Designing a nanobody against a CRM domain protein

The target is a CRM domain-containing protein from Pseudomonadota, possibly one domain of a longer chain: MLQISSAQRRELRAKAHDLNPVVSIAENGLTEGVLKEIEMNLNAHELIKIRVYGDSRENRLAYYEQICARLGAAPVQHIGKLLVVFRPIPAEIAAVNAKKAPKPRRPIPAAPRKSKRAFQG

The starting binder is a nanobody (VHH): QVQLVESGGGSVQAGGSLRLSCAASGSIYGFVSMGWYRQAPGKQRELVAAITFAGRAVYADFVKGRFTISRDNAKNTVYLQMNSLKPEDTAVYYCKATVIEGPGTAGLYDYWGQGTQVTVSS

Modelled complex:
Amino acid sequence: MLQISSAQRRELRAKAHDLNPVVSIAENGLTEGVLKEIEMNLNAHELIKIRVYGDSRENRLAYYEQICARLGAAPVQHIGKLLVVFRPIPAEIAAVNAKKAPKPRRPIPAAPRKSKRAFQG
Amino acid sequence: QVQLVESGGGSVQAGGSLRLSCAASGSIYGFVSMGWYRQAPGKQRELVAAITFAGRAVYADFVKGRFTISRDNAKNTVYLQMNSLKPEDTAVYYCKATVIEGPGTAGLYDYWGQGTQVTVSS
């Protein structure tokens, strides 16, 4: 798992306070599909919250350890049924992600509604 | 602080192979990735390959499958296997390690090796 200092962890906790969960771990547990979803969100946001459904603290701790070990993420905070994880995106990966960003066709302007924006263009 | 020691550079004939190594030592907290850059005279330093702690590798387009980056997490060492070398691969090759440390919060900090010369003769 990624190692971070106590000072770094404290700052990440403060940043995480206002985040909404972006991934859930449901009754089927920490499946390969859930791990892929967690990694996709780490690649996009670096710092994420994970909601764990169910009542087992032991399961939450096991999931947390597996997530951080397998994905190379740092544990930031375990509070209630929420797991906060951090994995920064190095510059080389960020550059690749930018090249793979969707190449949207220019948005076709929405058909005019009874709104002011469509014709002002 | 992190120190990087490169090895494995040298001279080789076109079509030959070299294996570069870079060992990281010192206080390695928040280790994120390692990689290789190169710089030929009169050119800008350019990415060759990088690999994350989790094993995700990226390569520059010019590599075209000729080079393979790998790592040994137990030794904090990254390797670059360079096959089918061409004269245009001649450059100083630099190891880079990216970590989370220093005065900035959640900031990334890069450490660089001193470089190892690779020379590919026709």

Both chains are numbered sequentially, so nanobody positions follow no antibody numbering scheme. The site runs from the target's N-terminal residues L2, Q3 and Q8, across strand residue F86 and loop prolines P88 and P90, to a helix bearing E92, I93 and V96. The binder's CDR1 and CDR3 cover the N-terminal end and the prolines, while CDR2 lies against the helix. Binder Y37 forms a hydrogen bond with target E92, and binder K96 a salt bridge.

All structures and effects on binding described here come from a prediction model, not from laboratory measurement. Each variant is built on the best design so far, the incumbent, and compared with it.

1. The first mutation is L to S at position 108, in CDR3, where the leucine rests on target P88. The variant ranks far worse, and the starting design stays. The model cannot place this binder with confidence, so there are no new contacts to read. Serine is short and polar, and probably cannot replace the nonpolar surface that leucine offers the proline ring.

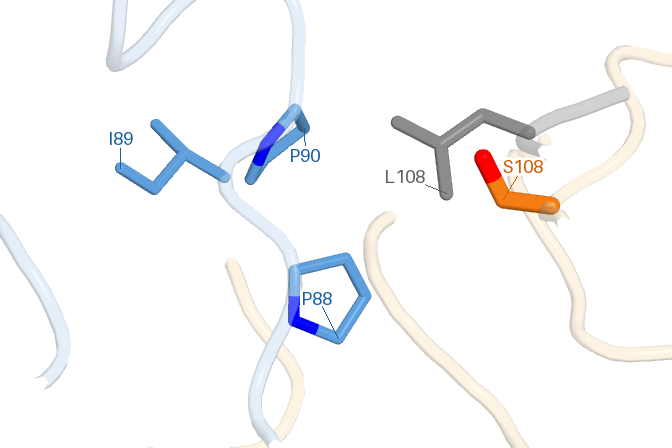
L to S at binder position 108, laid onto the earlier pose near target P88, I89 and P90, with the old side chain gray, the new one orange and target residues blue. In every panel, a dashed line is a polar contact in that particular model; the text goes by what most predictions agree on, which may be fewer bonds.

2. The same leucine on target P88 now changes from L to Y at position 108. This is a large predicted loss, again without a reliable pose. Aromatic rings often stack well on proline, but tyrosine is longer, flatter and tipped with a hydroxyl. With both a smaller and a larger residue failing, the spot seems to need a particular fit.

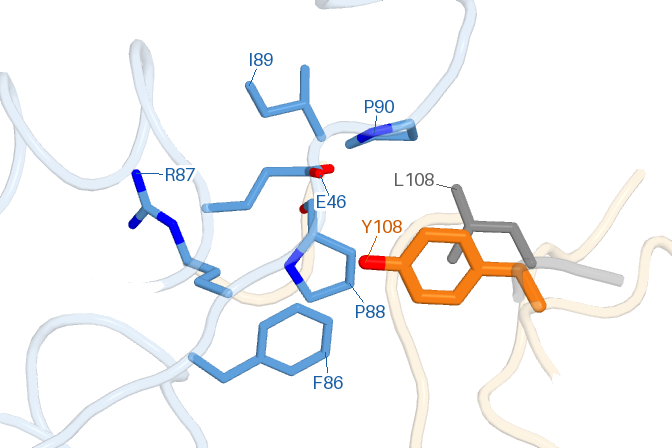
L to Y at position 108, overlaid on the earlier pose beside target F86, R87, P88 and P90.

3. In CDR1, the mutation is S to F at position 33, whose serine sits against target P90. By the model, the variant is far less likely to bind, and no dependable complex emerges. The serine probably occupies a tight space where a phenyl ring would push the two proteins apart.

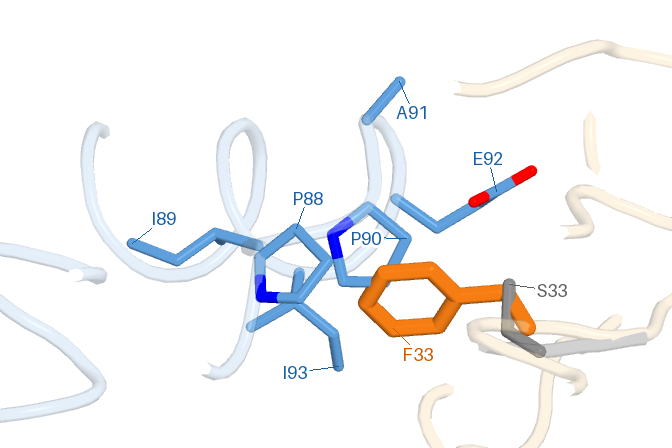
S to F at position 33, overlaid on the earlier pose near target P88, P90, E92 and I93.

4. Next comes I to F at position 100, in CDR3. The isoleucine touches target L2, Q8, F86 and P88, and its backbone forms a hydrogen bond with Q8. The variant ranks better and becomes the incumbent. In a shifted pose, the phenylalanine keeps the packing on Q8, F86 and P88 and reaches I4, giving up L2 and the hydrogen bond. Binder Y109 also meets target K114. A broad nonpolar ring likely fills this mostly hydrophobic patch more completely.

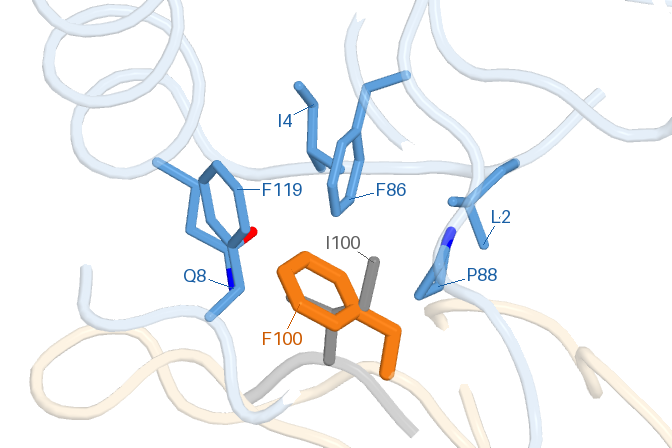
I to F at position 100, with target L2, I4, Q8, F86 and P88.

5. This variant combines Y to F at position 29 and V to I at position 32, both in CDR1, with R to K at position 56, in CDR2. Y29 only grazes target residues L2 through S5 and Q8, V32 lies on P88 and P90, and R56 lies on I93, near the like charge of target K100. The combination ranks lower and is dropped. F29 settles on Q3, I4 and S5, I32 adds L2, and K56 keeps I93. As the pose moves, binder Y37 and V58 pick up packing on E92 and I93, while Y109 leaves K114. These contacts do not explain the loss, and no single mutation can be blamed.

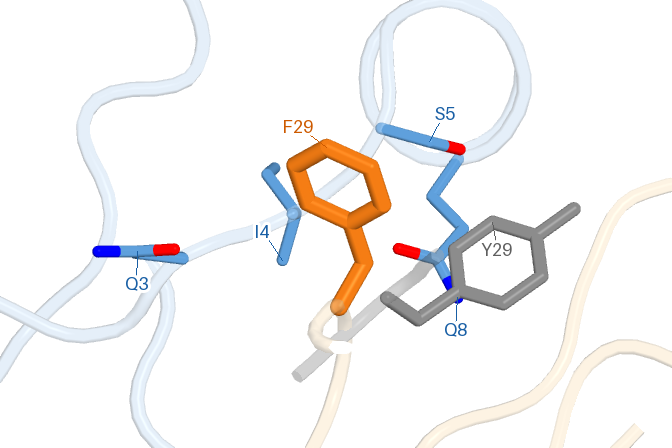
Y to F at position 29, with the old binder laid onto the new pose beside target Q3, I4, S5 and Q8.

6. The leucine on target P88 is mutated again, L to Q at position 108. The predicted loss is large, and the binder's placement becomes uncertain. Glutamine is close to leucine in size but ends in a polar amide. Together with serine and tyrosine, it suggests that this position needs both leucine's shape and its hydrophobic character.

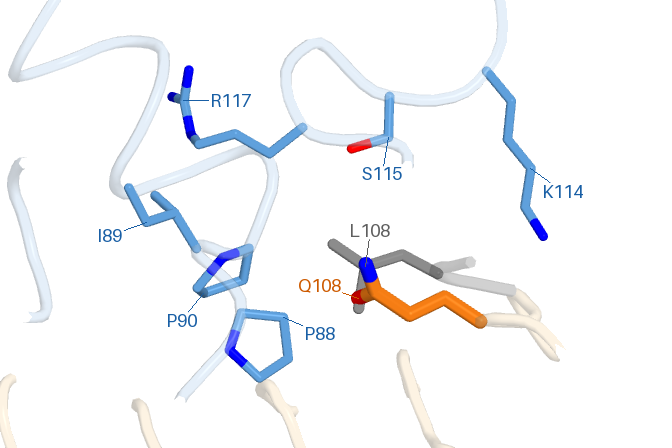
L to Q at position 108, overlaid on the earlier pose near target P88, I89 and P90.

7. Here A to N at position 54, in CDR2, joins P to S at position 103 and Y to D at position 109, both in CDR3. A54 touches target L71, P103 brushes A7, and Y109 leans on K114. The ranking is essentially unchanged, and the incumbent stays. The pose shifts so that N54 meets G72, S103 skims E11, and D109 has no stable partner. Binder F100 loses I4, and R56 moves away from target K100. These positions may be tolerant, or small gains and losses may cancel.

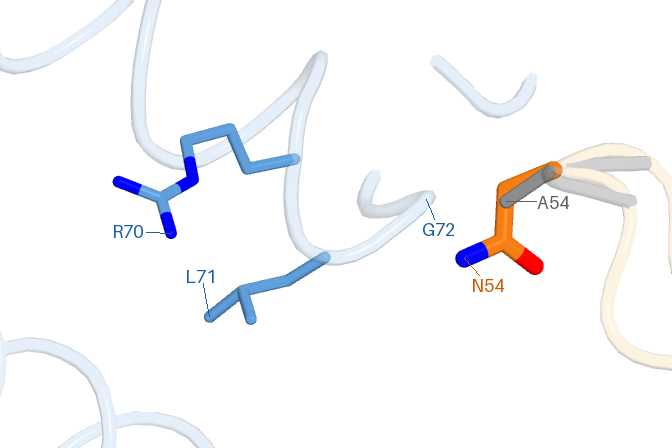
A to N at position 54, with the old binder laid onto the new pose near target R70, L71 and G72.

8. The mutations are Y to F at position 29, V to Y at position 58 in CDR2, and A to F at position 106 in CDR3. Y29 lightly contacts the target's N-terminal stretch, V58 sits on V96, and A106 just reaches Q8. The variant ranks worse and is set aside. F29 now lies on Q3 and I4, Y58 on I93, and F106 on E11, L12 and K15. Binder R56 gains a salt bridge to E39, and P103 packs against A7. In the shifted pose, however, S33 leaves P90, and L47 and A50 leave E92. The added bulk may buy peripheral contacts at the expense of central ones, though the mutations cannot be separated.

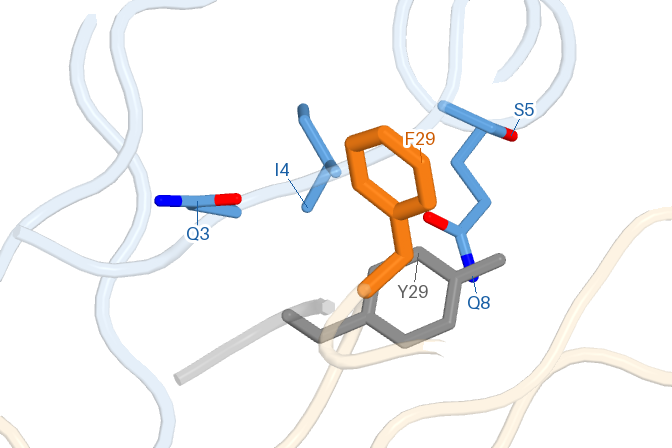
Y to F at position 29, beside target Q3, I4, S5 and Q8.

9. In CDR2, the change is T to L at position 52, where the threonine contacts target I93. The variant ranks far lower, with no trustworthy pose. Leucine might seem a natural partner for isoleucine, but it is longer than threonine and lacks the hydroxyl. Either crowding or the lost polar group could be responsible.

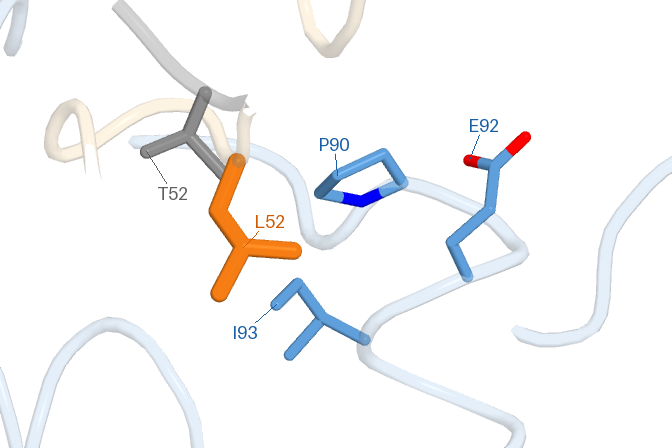
T to L at position 52, overlaid on the earlier pose near target P90, E92 and I93.

10. The ring lying on target I4, Q8, F86 and P88 is changed by F to H at position 100. By the model, this binder is less likely to bind, so phenylalanine stays. Histidine touches L2 and forms a hydrogen bond with Q8, but no longer packs on I4, F86 or P88. The pose shifts, taking binder V32 off P88 and Y109 off K114. A smaller, polar ring apparently suits this patch less well, even with a hydrogen bond in return.

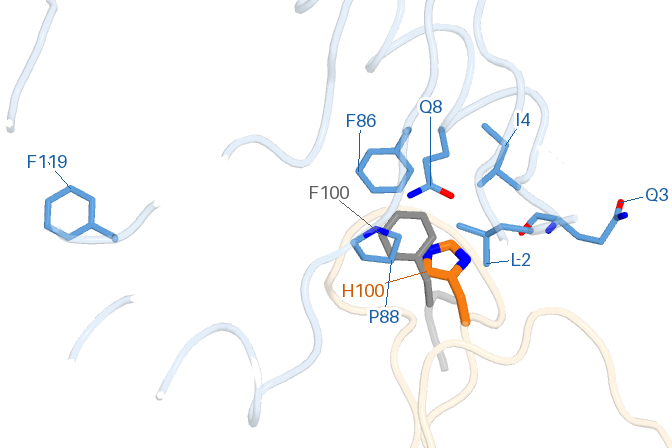
F to H at position 100, with target L2, I4, Q8, F86 and P88.

11. The next mutation is A to I at position 50, a CDR2 residue that abuts target E92. The variant ranks about level with the incumbent and is not kept. Isoleucine holds E92 and adds I93, while a shift in pose separates binder Y109 from K114. There seems to be room for a larger side chain, but this one brings no net benefit.

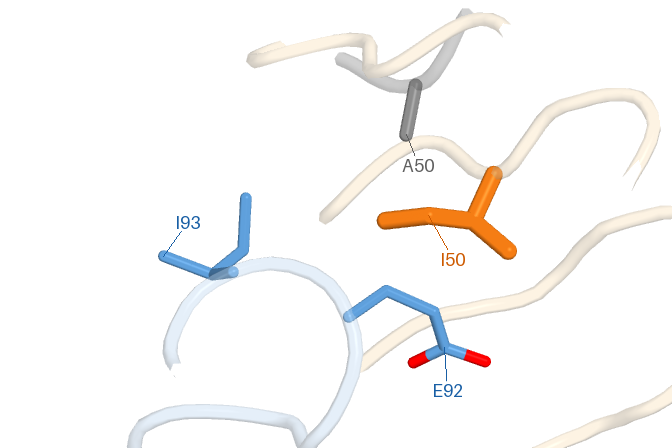
A to I at position 50, beside target E92 and I93.

12. This variant carries G to L at position 30 and V to I at position 32, in CDR1, plus A to M at position 50. In the incumbent, G30 has no lasting target contact, V32 covers P88 and P90, and A50 touches E92. The result is a large predicted gain, and all three mutations pass into the new incumbent. L30 reaches target M1, L2 and G72, I32 keeps both prolines, and M50 spans P90 and E92. The pose shifts, and binder Y109 loses K114. Added nonpolar packing is the likely reason, with leucine making contacts where glycine had no side chain to offer, but no variant isolates any of the three.

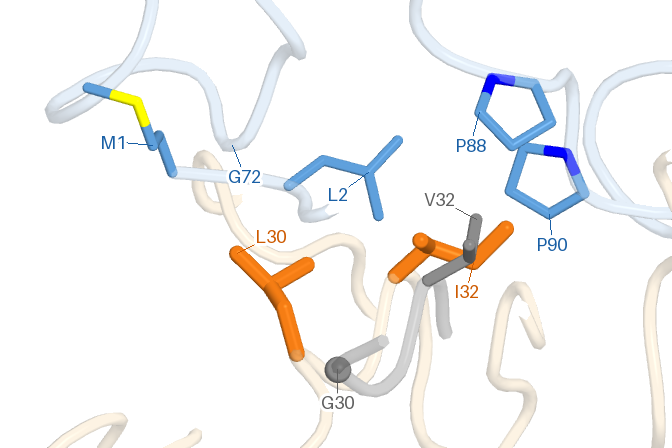
G to L at position 30 and V to I at position 32, with target M1, L2, G72, P88 and P90.

13. In CDR3, D to R at position 110 replaces an aspartate that forms a hydrogen bond with target S115. The variant ranks far worse and is discarded, and the model finds no convincing arrangement for it. S115 lies among R113, K114 and K116 in the target's basic tail, so a positive charge may be repelled there. Losing the aspartate could also disturb CDR3 itself.

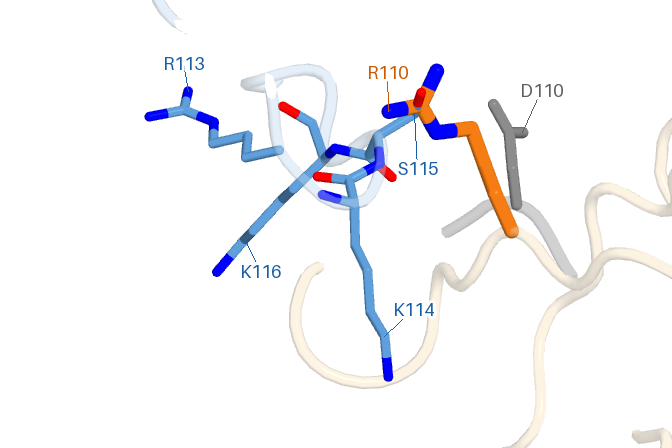
D to R at position 110, overlaid on the earlier pose near target R113, K114, S115 and K116.

14. The CDR2 arginine resting on target I93 is mutated, R to W at position 56. The variant ranks higher and takes over as incumbent. The tryptophan lies instead on E39 and M40, on another helix. Binder T52 gains a hydrogen bond to E39, while I32 loses P90. The indole probably offers methionine and the carbon chain of glutamate a broad packing surface that a flexible, charged side chain does not.

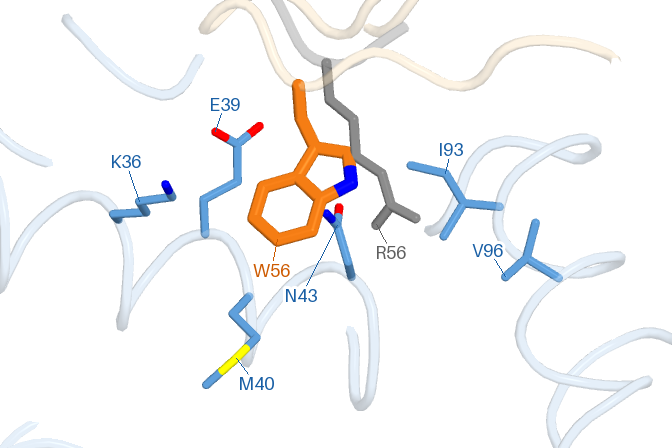
R to W at position 56, with target E39, M40, N43 and I93.

15. This variant makes M to A at position 50, W to K at position 56, and F to R at position 100. M50 now contacts target P90, E92 and I93, W56 covers E39 and M40, and F100 lies on L2, I4, Q8, F86 and P88. A large predicted loss follows, with no credible pose, and the incumbent stands. The mutations strip out nonpolar packing and bring a charge to the hydrophobic patch, which plausibly explains the result, although their separate shares are unknown.

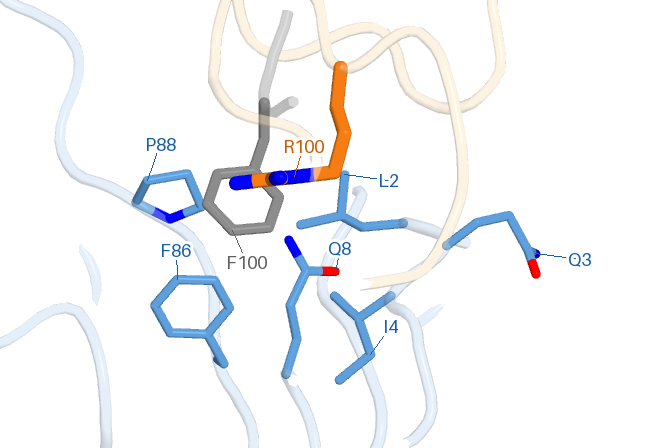
F to R at position 100, overlaid on the earlier pose near target L2, I4, Q8, F86 and P88.

The best design is variant 14, which carries L30, I32, M50, W56 and F100. It ranks far better than the start, and its interface is predicted with confidence.

Its sequence is: QVQLVESGGGSVQAGGSLRLSCAASGSIYLFISMGWYRQAPGKQRELVAMITFAGWAVYADFVKGRFTISRDNAKNTVYLQMNSLKPEDTAVYYCKATVFEGPGTAGLYDYWGQGTQVTVSS

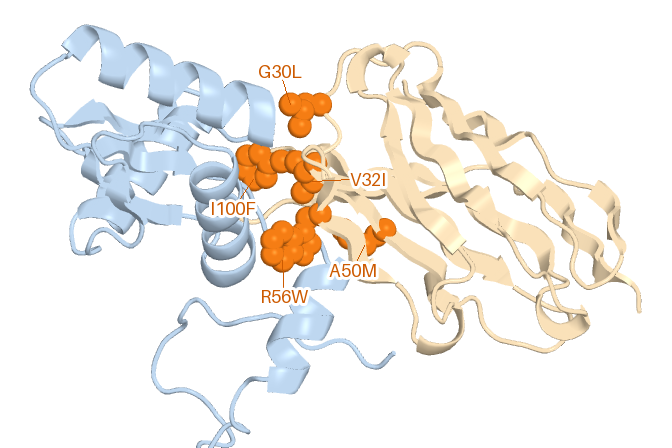
The whole final complex, with the target pale blue, the binder pale orange and the side chains that differ from the start as orange spheres.

For this target, the predictions favor nonpolar side chains fitted closely around a polar anchor. The binder does best with phenylalanine at 100 on the target's L2, I4, F86 and P88 patch, leucine at 108 on P88, and tryptophan at 56 on E39 and M40. L30, I32 and M50 are favored as a group, covering the N-terminus and the proline loop. Small residues appear to suit 33 and 52, with serine against P90 and threonine bonding to E39. The anchor is target E92, held by binder Y37 and K96, while binder G104 and T105 make hydrogen bonds to Q8, E11 and K15. None of these four binder residues is tested by mutation.

The predictions disfavor bulk at 33 and 52, polar or oversized replacements at 108, a polar side chain at 100, and a positive charge at 110 beside the basic tail. Extra contacts at the rim do not appear to pay when they pull the binder off P90 and E92.